Biochemist: The target is a MafI family immunity protein: MSDFAIVESLFSRLLSALNGVFSVSEIAEVSEFVDVGEYGLALDTAVDIFVEERKVPEEHVIVLVQSLAIALALPTAEYSERLRAAGRE

The starting nanobody, numbered sequentially along its chain, is: QVQLQESGGGLVQPGGSLRLSCAASGSVSSDNPMGWYRQTPGNQRELVATISGKGRAKYADSLKGRFTISRENAENTVYLQMNSLKPEDTAIYYCKYSDYSGSSGIYSYWGQGTQVTVSS

Structure prediction before any mutation:
């Protein structure tokens, strides 16, 4: 599987896991960046939504975000730390 | 259905500024994002900026803070302030409205485009 196919598969799994956590418009915001190949912006947007809307991420969501950060060669620890902080009031 | 009307394009010298406007009408929701893309001949449309209904702005990395997107939700209008313009910014700029309220997909509506030309 190509690197882009792996990233697309991980985003598909992430967006599926976000059903019931993100609103329809929040899901669509992330999905639109994926559709145009702006994967970094898609991941940033998903994490921003968790932080800004004070949503509690489940562990499997955090793992998917970590996997995406690794696949995109982004700073994994920063993404996971932001997500875990969003889960704390 | 949604109709988009862009304006504000034109000819400008390098280093100059332009402000693009896009008004959305029809079955428009302020909860849906709007954005700007640009296209040169022979190339695909590329992202410039988006803004969500809550005001979350995102930019293509190549712009390096030269462009600012904003929106006036009461009038369903989005703006692109373009500063420090360079010849490589020459393109047709398209407004996009993304309808998230559809069935299982996102419907994209595009304006007719406004030409921006950066030349001395």
């Amino acid at each position: 599987m190509s690197d882009f196919a792996i990233v697309e598969s991980l985003f598909s799994r992430l967006l599926s896991a976000l059903n019931g956590v993100f609103s329809v418009s929040e899901i669509a915001e992330v999905s639109e960046f994926v559709d145009v190949g702006e994967y970094g912006l898609a991941l940033d947007t998903a994490v921003d939504i968790f932080v800004e809307e004070r949503k509690v991420p489940e562990e499997h969501v955090i793992v998917l975000v970590q996997s995406l950060a690794i696949a995109l060669a982004l700073p994994t620890a920063e993404y996971s730390e932001r997500l875990r902080a969003a889960g704390r009031e | 259905q949604v109709q988009l009307q862009e304006s504000g394009g034109g000819l400008v010298q390098p280093g100059g500024s332009l402000r693009l406007s896009c008004a959305a009408s029809g079955s428009v929701s302020s909860d849906n994002p709007m954005g700007w893309y640009r296209q040169t001949p022979g190339n695909q449309r590329e992202l410039v900026a988006t803004i969500s209904g809550k005001g979350r702005a995102k930019y293509a990395d190549s712009l390096k803070g030269r462009f600012t997107i904003s929106r006036e939700n009461a009038e369903n209008t989005v703006y692109l302030q373009m500063n420090s313009l360079k010849p490589e910014d020459t393109a047709i700029y398209y407004c996009k409205y993304s309808d998230y309220s559809g069935s299982s997909g996102i419907y994209s509506y595009w304006g007719q485009g406004t030409q921006v030309t950066v030349s001395s």

Structural biologist: Every structure and binding outcome here is a computational estimate, and none has been measured.

Biochemist: What are the nanobody substitutions serine 52 to phenylalanine and serine 98 to asparagine likely to do to binding?

Structural biologist: Likely diminish it, so the starting sequence remains the working design. In CDR2, Phe52 packs against the target's Glu29 and Phe33, where serine only grazed Glu29. In CDR3, Asn98 keeps the hydrogen bond to target Glu32. But the nanobody's Thr50, Tyr100 and Ile106 each lose some packing, perhaps because the ring crowds the interface.

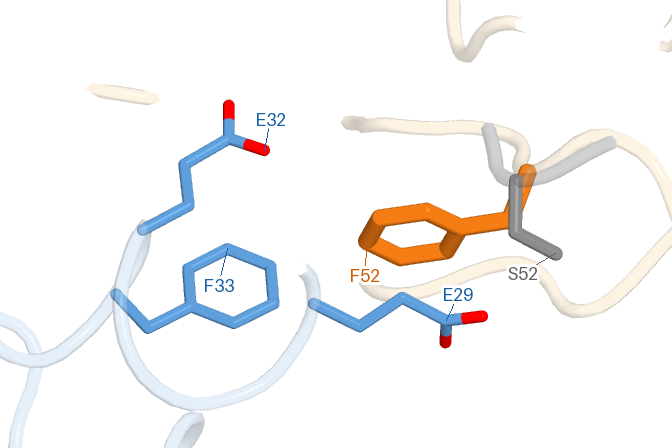
Serine 52 to phenylalanine near target Glu29, Glu32 and Phe33, with the old side chain gray, the new one orange and target residues blue. Here and below, any dashes link polar atoms that lie close in one sampled model; the text follows the consensus of the predictions, so the two can differ.

Biochemist: Can you tell me whether serine 98 to aspartate with tyrosine 100 to glycine improves or worsens binding?

Structural biologist: Improves it, by prediction, and both enter the working design. Asp98 trades a hydrogen bond for a like charge beside target Glu32, and Gly100 gives up tyrosine's contacts with target Ser25, Ala28, Glu29 and Glu32. Yet the nanobody's Pro33 and Ser52 now pack on Glu29, and its framework Tyr37 hydrogen-bonds to Glu32. Removing the ring may let that helix settle closer.

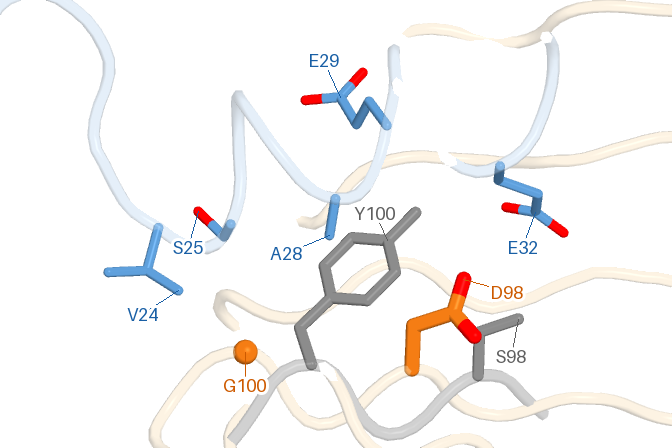
Tyrosine 100 to glycine and serine 98 to aspartate, with target Ser25, Ala28, Glu29 and Glu32.

Biochemist: Is the effect of aspartate 98 back to serine, plus isoleucine 106 to leucine, positive, negative or null?

Structural biologist: Positive for predicted affinity, so both are kept. Ser98 replaces the like-charge pairing with a hydrogen bond to target Glu32. In CDR3, Leu106 packs on the target's Ala28 and Glu32, where isoleucine reached only Ala28. Either could contribute.

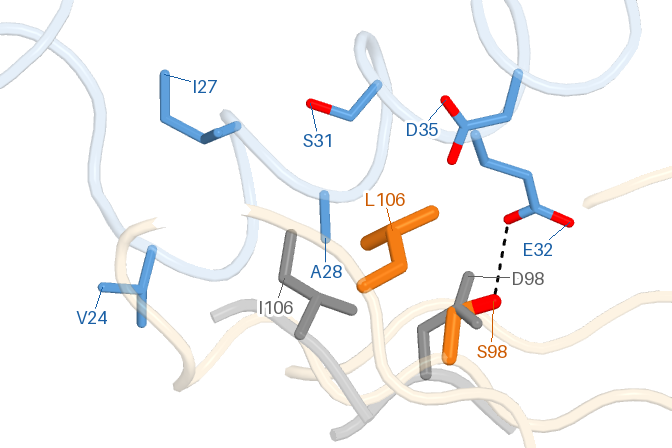
Isoleucine 106 to leucine and aspartate 98 to serine, with target Ala28, Ser31 and Glu32.

Biochemist: Up, down or flat: binding after aspartate 31 to glutamate and tyrosine 59 to leucine?

Structural biologist: Down, in the prediction, and neither is kept. Before and after, position 31 in CDR1 only brushes target Ser25, and position 59 in CDR2 only brushes target Leu41. The contacts don't explain the drop.

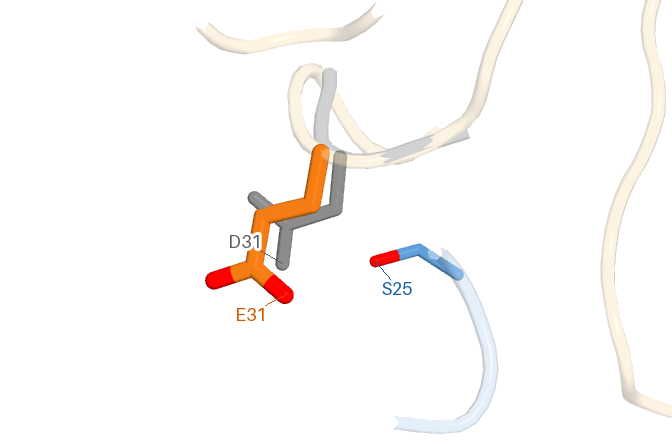
Aspartate 31 to glutamate beside target Ser25.

Biochemist: If threonine 50 to lysine and serine 98 to histidine were the only differences from the working design, would binding stay the same?

Structural biologist: No, it is predicted to fall sharply, with no reliable binding arrangement, so both are dropped. Thr50 in CDR2 packed against target Phe33, and Ser98 hydrogen-bonded to target Glu32. A long, charged lysine may fit poorly against that aromatic ring, though histidine could share the blame.

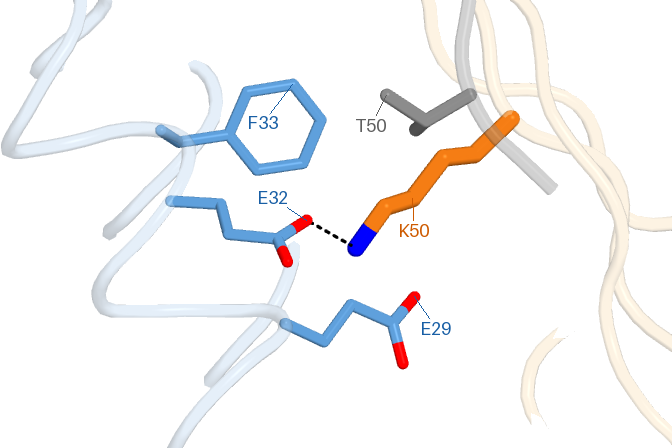
Threonine 50 to lysine near target Glu29, Glu32 and Phe33.

Biochemist: Does aspartate 31 to alanine with threonine 50 to serine compromise recognition of the target?

Structural biologist: Yes, predicted recognition suffers severely, and we keep neither. The complex cannot be placed with confidence. Asp31 scarcely met target Ser25, so I suspect the loss of threonine's methyl group near target Phe33, but the pair doesn't isolate it.

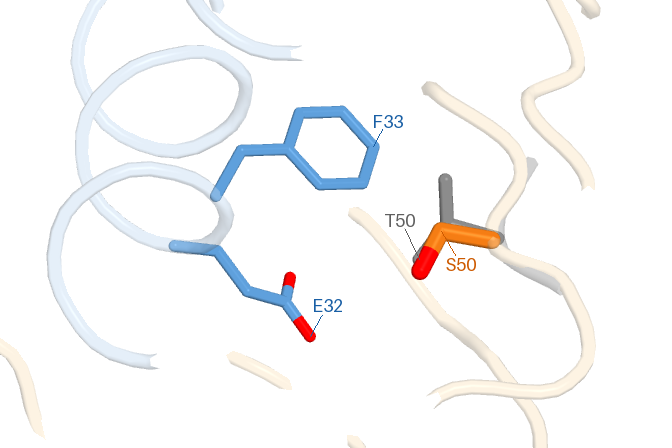
Threonine 50 to serine, laid onto the earlier design's pose, with target Glu32 and Phe33.

Biochemist: What are lysine 54 to arginine and arginine 56 to lysine likely to do?

Structural biologist: Likely diminish binding, so the swap is discarded. In CDR2, Arg56 formed salt bridges with the target's Glu29, Glu52 and Glu53, whereas Lys56 reaches only Glu52. Arg54 takes up that whole cluster but loses lysine's packing on Glu53. Net charge is unchanged, so the placement of arginine's broad guanidinium group seems to matter.

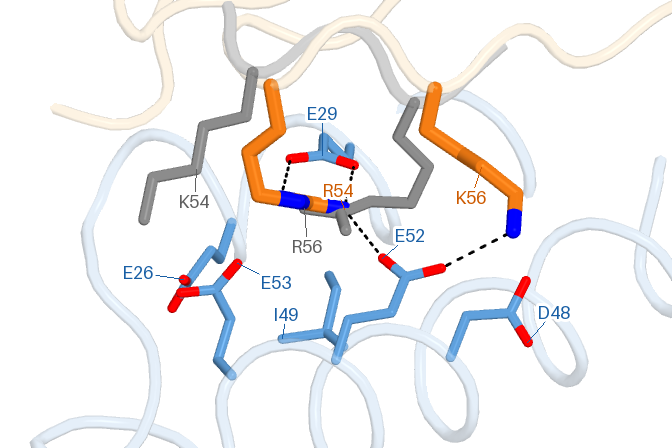
Arginine 56 to lysine and lysine 54 to arginine, with target Glu29, Glu52 and Glu53.

Biochemist: Does asparagine 32 to threonine with serine 98 to arginine improve or worsen binding?

Structural biologist: Neither; the prediction looks neutral, and the working design stands. Thr32 in CDR1 loses a faint contact with target Ser25. Arg98 gives up the hydrogen bond to target Glu32, but packs on the target's Ala28 and Glu32, hydrogen-bonds to Ser31 and forms a salt bridge with Asp35. The extra contacts bring no net gain.

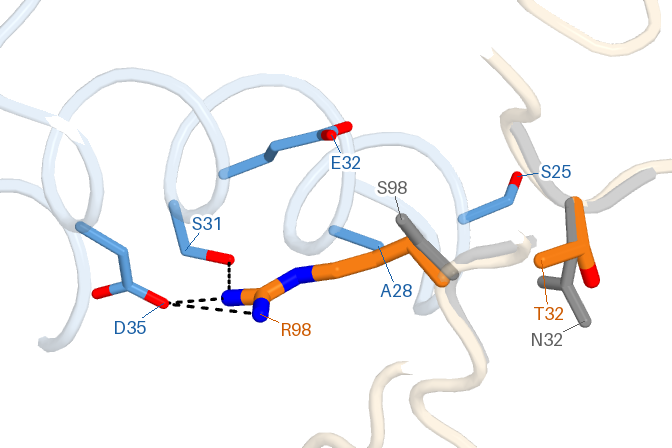
Serine 98 to arginine and asparagine 32 to threonine, with target Ser25, Ala28, Ser31, Glu32 and Asp35.

Biochemist: Is the effect of glycine 100 to tyrosine with leucine 106 to proline positive, negative or null?

Structural biologist: Negative for modelled affinity, so neither stays. Where glycine hardly touched, Tyr100 packs on the target's Ala28, Ser31 and Glu32 and hydrogen-bonds to Glu32 and Asp35. Pro106, however, abandons leucine's packing on Ala28 and Glu32. Nanobody Arg56 gains packing on target Glu29, but Pro33 and Lys96 lose packing, and Lys54 loses its salt bridge to target Glu53. The reshaped loop may shift the whole interface.

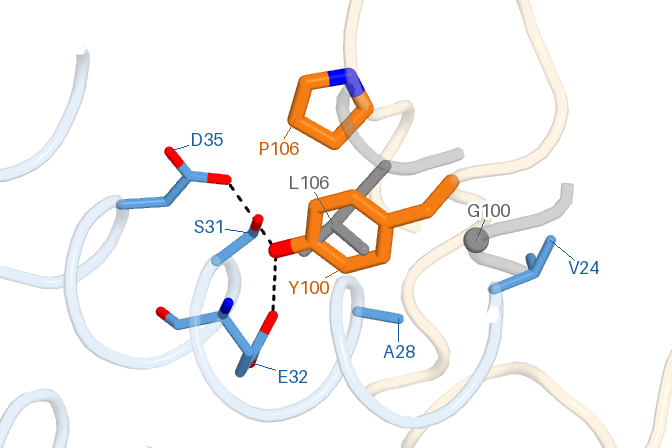
Glycine 100 to tyrosine and leucine 106 to proline, with target Ala28, Ser31, Glu32 and Asp35.

Biochemist: Up, down or flat after aspartate 31 to tyrosine and lysine 54 to arginine?

Structural biologist: Flat, by prediction, so we carry neither forward. Tyr31 still only skims target Ser25, and Arg54 retains the salt bridge to target Glu53 without lysine's packing. Arginine seems acceptable here, which points to position 56 as the trouble in the earlier swap.

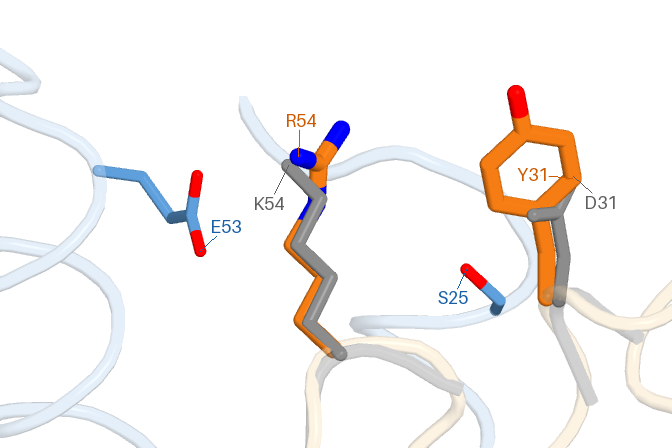
Lysine 54 to arginine and aspartate 31 to tyrosine, with target Ser25 and Glu53.

Biochemist: With aspartate 31 to histidine and leucine 106 to glutamate, would binding stay the same?

Structural biologist: No, it is expected to drop steeply, and both are rejected. His31 remains marginal beside target Ser25, while Glu106 loses leucine's packing on the target's Ala28 and Glu32 and finds no stable partner. A carboxylate is probably unwelcome on this acidic helix.

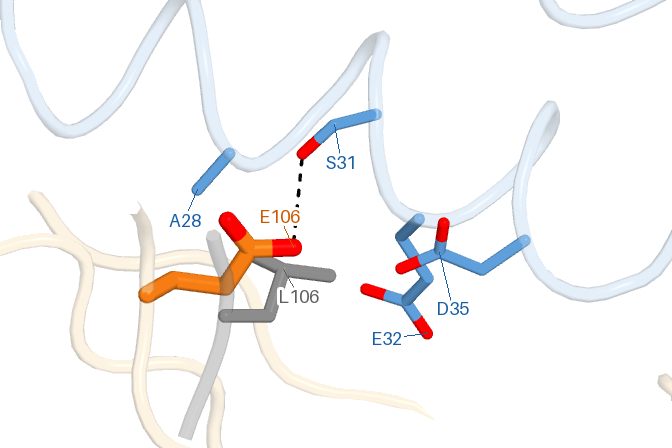
Leucine 106 to glutamate near target Ala28, Ser31, Glu32 and Asp35.

Biochemist: Does lysine 58 to glutamate with glycine 100 to leucine compromise recognition?

Structural biologist: Yes, heavily: the prediction finds no trustworthy complex, so neither is kept. Lys58 in CDR2 lay against the target's Phe33 and Thr45 and formed a salt bridge with Asp48. Reversing that charge should bring repulsion, and leucine may also crowd the space glycine left near target Val24 and Ala28.

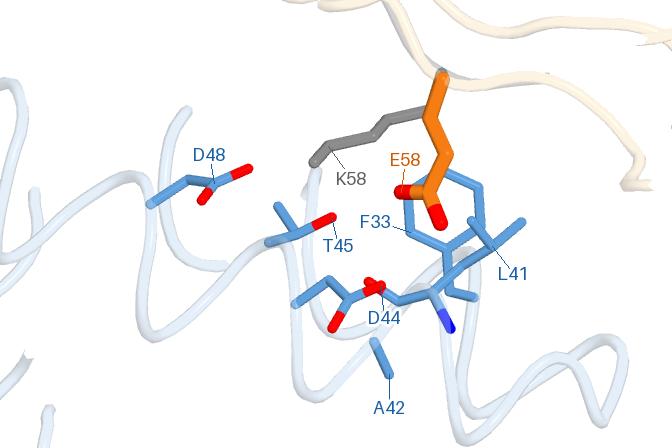
Lysine 58 to glutamate, laid onto the earlier design's pose, with target Phe33, Thr45 and Asp48.

Biochemist: What is arginine 56 to alanine likely to do?

Structural biologist: Likely diminish binding greatly, so arginine stays. Alanine cannot replace the salt bridges to the target's Glu29, Glu52 and Glu53, and no convincing pose remains. As a lone substitution, it is direct evidence that the modelled interface depends on this side chain.

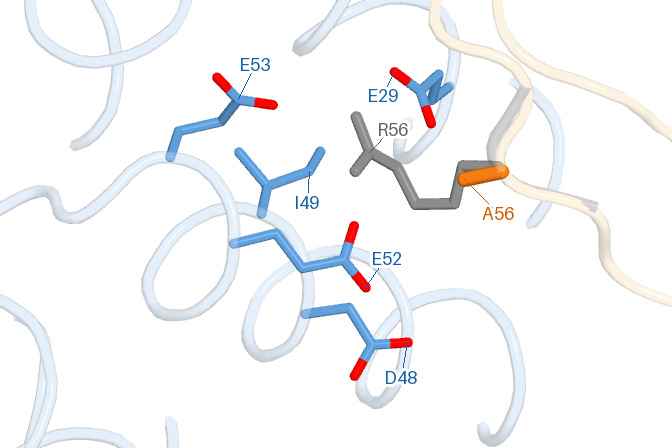
Arginine 56 to alanine, laid onto the earlier design's pose, with target Glu29, Glu52 and Glu53.

Biochemist: Can you tell me whether serine 101 to glycine improves or worsens binding?

Structural biologist: Neither; it is predicted to be about neutral, and serine stays. Both residues just graze target Val24 from CDR3, so the hydroxyl apparently adds little.

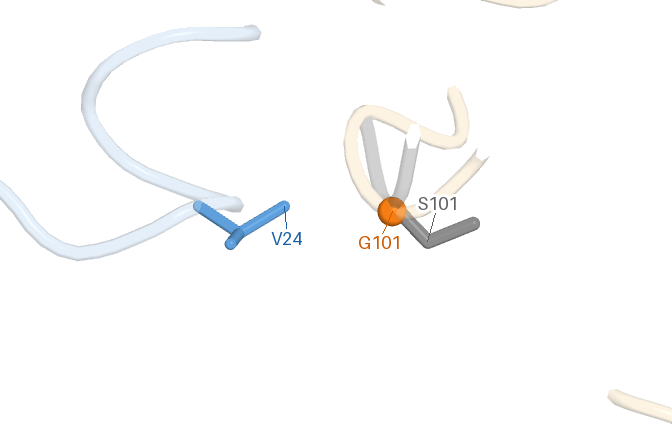
Serine 101 to glycine beside target Val24.

Biochemist: Is tyrosine 59 to leucine, on its own, positive, negative or null for affinity?

Structural biologist: Strongly negative in the prediction, so tyrosine stays. Either residue makes only glancing contact with target Leu41, which doesn't account for the loss. Tyrosine may support the strand carrying the nanobody's Lys58. Why the drop was milder alongside glutamate at 31 is unclear.

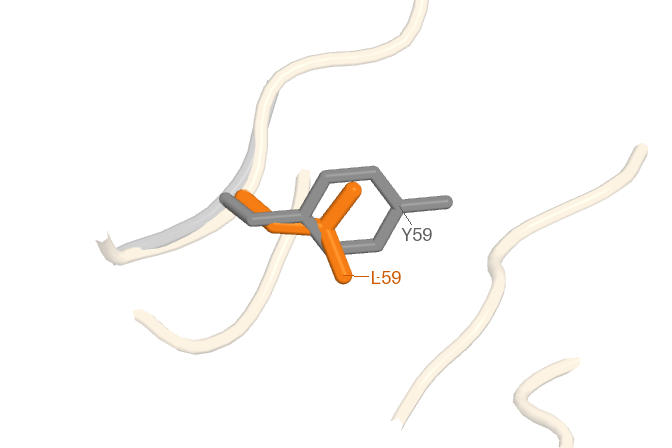
Tyrosine 59 to leucine, with no target residue close enough to be drawn.

Biochemist: Up, down or flat: binding after tyrosine 107 to leucine?

Structural biologist: Up, as modelled, and Leu107 joins the working design. Neither side chain at this CDR3 position holds a steady contact with the target, but the nanobody's Lys58 gains packing on target Leu41. The benefit is presumably indirect, perhaps through the way the loop sits.

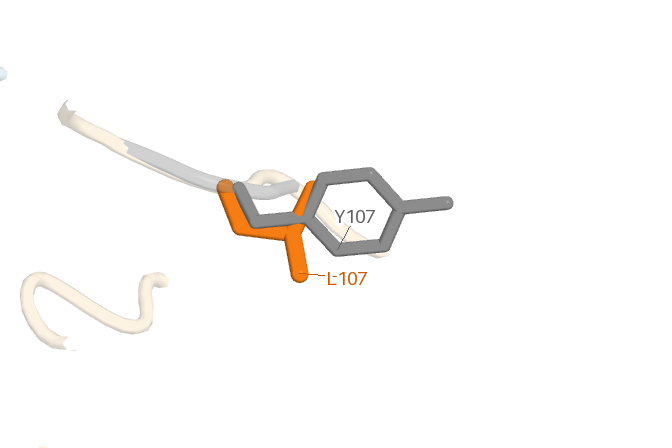
Tyrosine 107 to leucine, with no target residue close enough to be drawn.

Biochemist: If arginine 56 to leucine and leucine 106 to histidine were the only changes, would binding stay the same?

Structural biologist: No, it is predicted to plunge, leaving no dependable pose, and both are discarded. Leu56 cannot form salt bridges with the target's glutamates, while polar histidine replaces a leucine that packed on target Ala28, Ser31 and Glu32. Given the alanine result, losing arginine could be enough.

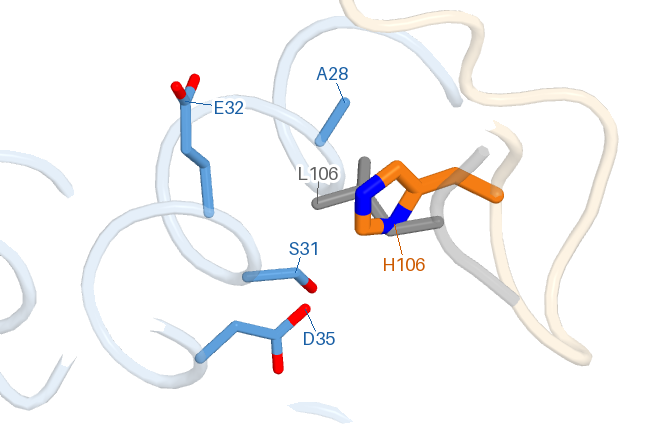
Leucine 106 to histidine, laid onto the earlier design's pose, with target Ala28, Ser31 and Glu32.

Biochemist: Does threonine 50 to aspartate with arginine 56 to glycine compromise recognition?

Structural biologist: Yes, predicted recognition is badly compromised, so neither stays. Again there is no credible pose. Glycine removes the salt bridges to the target's Glu29, Glu52 and Glu53, and aspartate puts a negative charge where threonine packed on target Phe33. Both plausibly hurt.

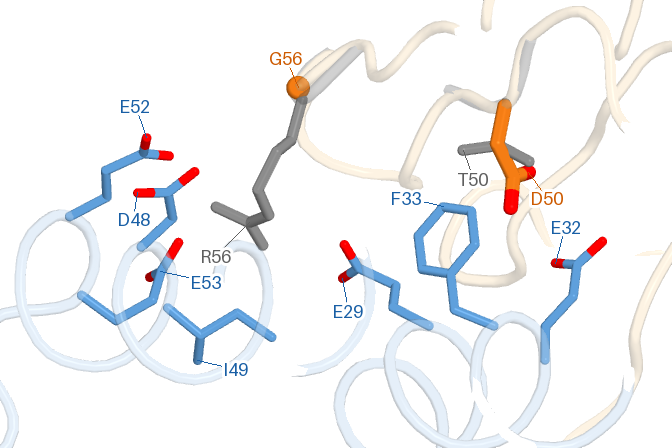
Arginine 56 to glycine and threonine 50 to aspartate, laid onto the earlier design's pose, with target Glu29, Phe33, Glu52 and Glu53.

Biochemist: What are asparagine 32 to serine and serine 101 to histidine likely to do?

Structural biologist: Likely diminish binding, so the working design is unchanged. Ser32 loses the faint contact with target Ser25, and His101 packs on target Val24, which serine only brushed. Meanwhile nanobody Lys58 loses its packing on target Leu41, and Leu106 its packing on target Glu32. A new contact at the edge may come at the centre's expense.

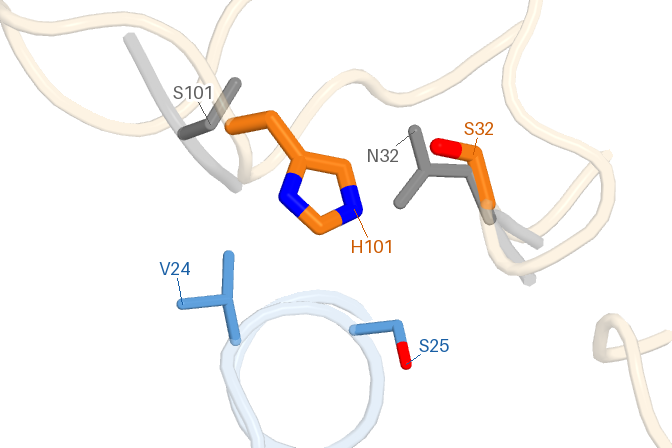
Serine 101 to histidine and asparagine 32 to serine, with target Val24 and Ser25.

Biochemist: Which design comes out best overall?

Structural biologist: The one carrying tyrosine 100 to glycine, isoleucine 106 to leucine and tyrosine 107 to leucine. It is predicted to bind far better than the start, with a confidently modelled interface: QVQLQESGGGLVQPGGSLRLSCAASGSVSSDNPMGWYRQTPGNQRELVATISGKGRAKYADSLKGRFTISRENAENTVYLQMNSLKPEDTAIYYCKYSDGSGSSGLLSYWGQGTQVTVSS

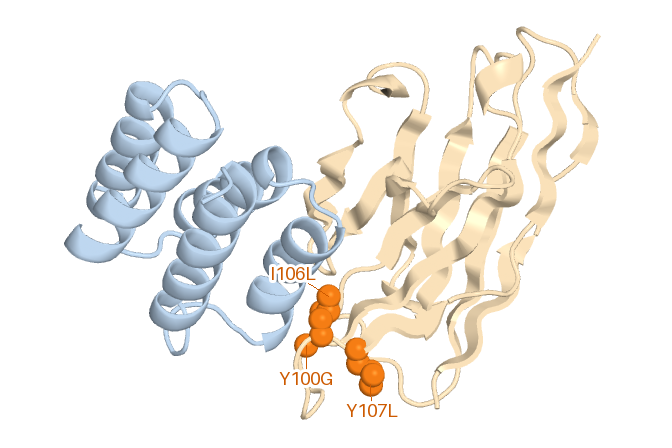
The final complex, with the target pale blue, the nanobody pale orange and the side chains that differ from the start as orange spheres.

Biochemist: So what does this target want from a binder?

Structural biologist: The predictions favor well-placed positive charges against its acidic helices. The clearest need is arginine at nanobody position 56, facing target Glu29, Glu52 and Glu53. Lysine or arginine at 54 pairs with target Glu53, and Lys58 pairs with target Asp48 while packing on Phe33, Leu41 and Thr45. Target Glu32 takes a salt bridge from the nanobody's Lys96 and hydrogen bonds from its Tyr37 and Ser98.

Around those charges, they favor compact packing: the nanobody's Thr50 and Leu47 on target Phe33, its Pro33 and Ser52 on target Glu29, and its Leu106 on target Ala28, Ser31 and Glu32. The best design also has glycine at 100, leucine at 107 and tyrosine at 59, although these make little or no contact.

They argue against replacing Arg56 or putting leucine at 59. On the weaker evidence of paired substitutions, also avoid changing Thr50, placing acidic residues at 58 or 106, and adding bulk at 52, 100 or 101, where new contacts came with losses elsewhere.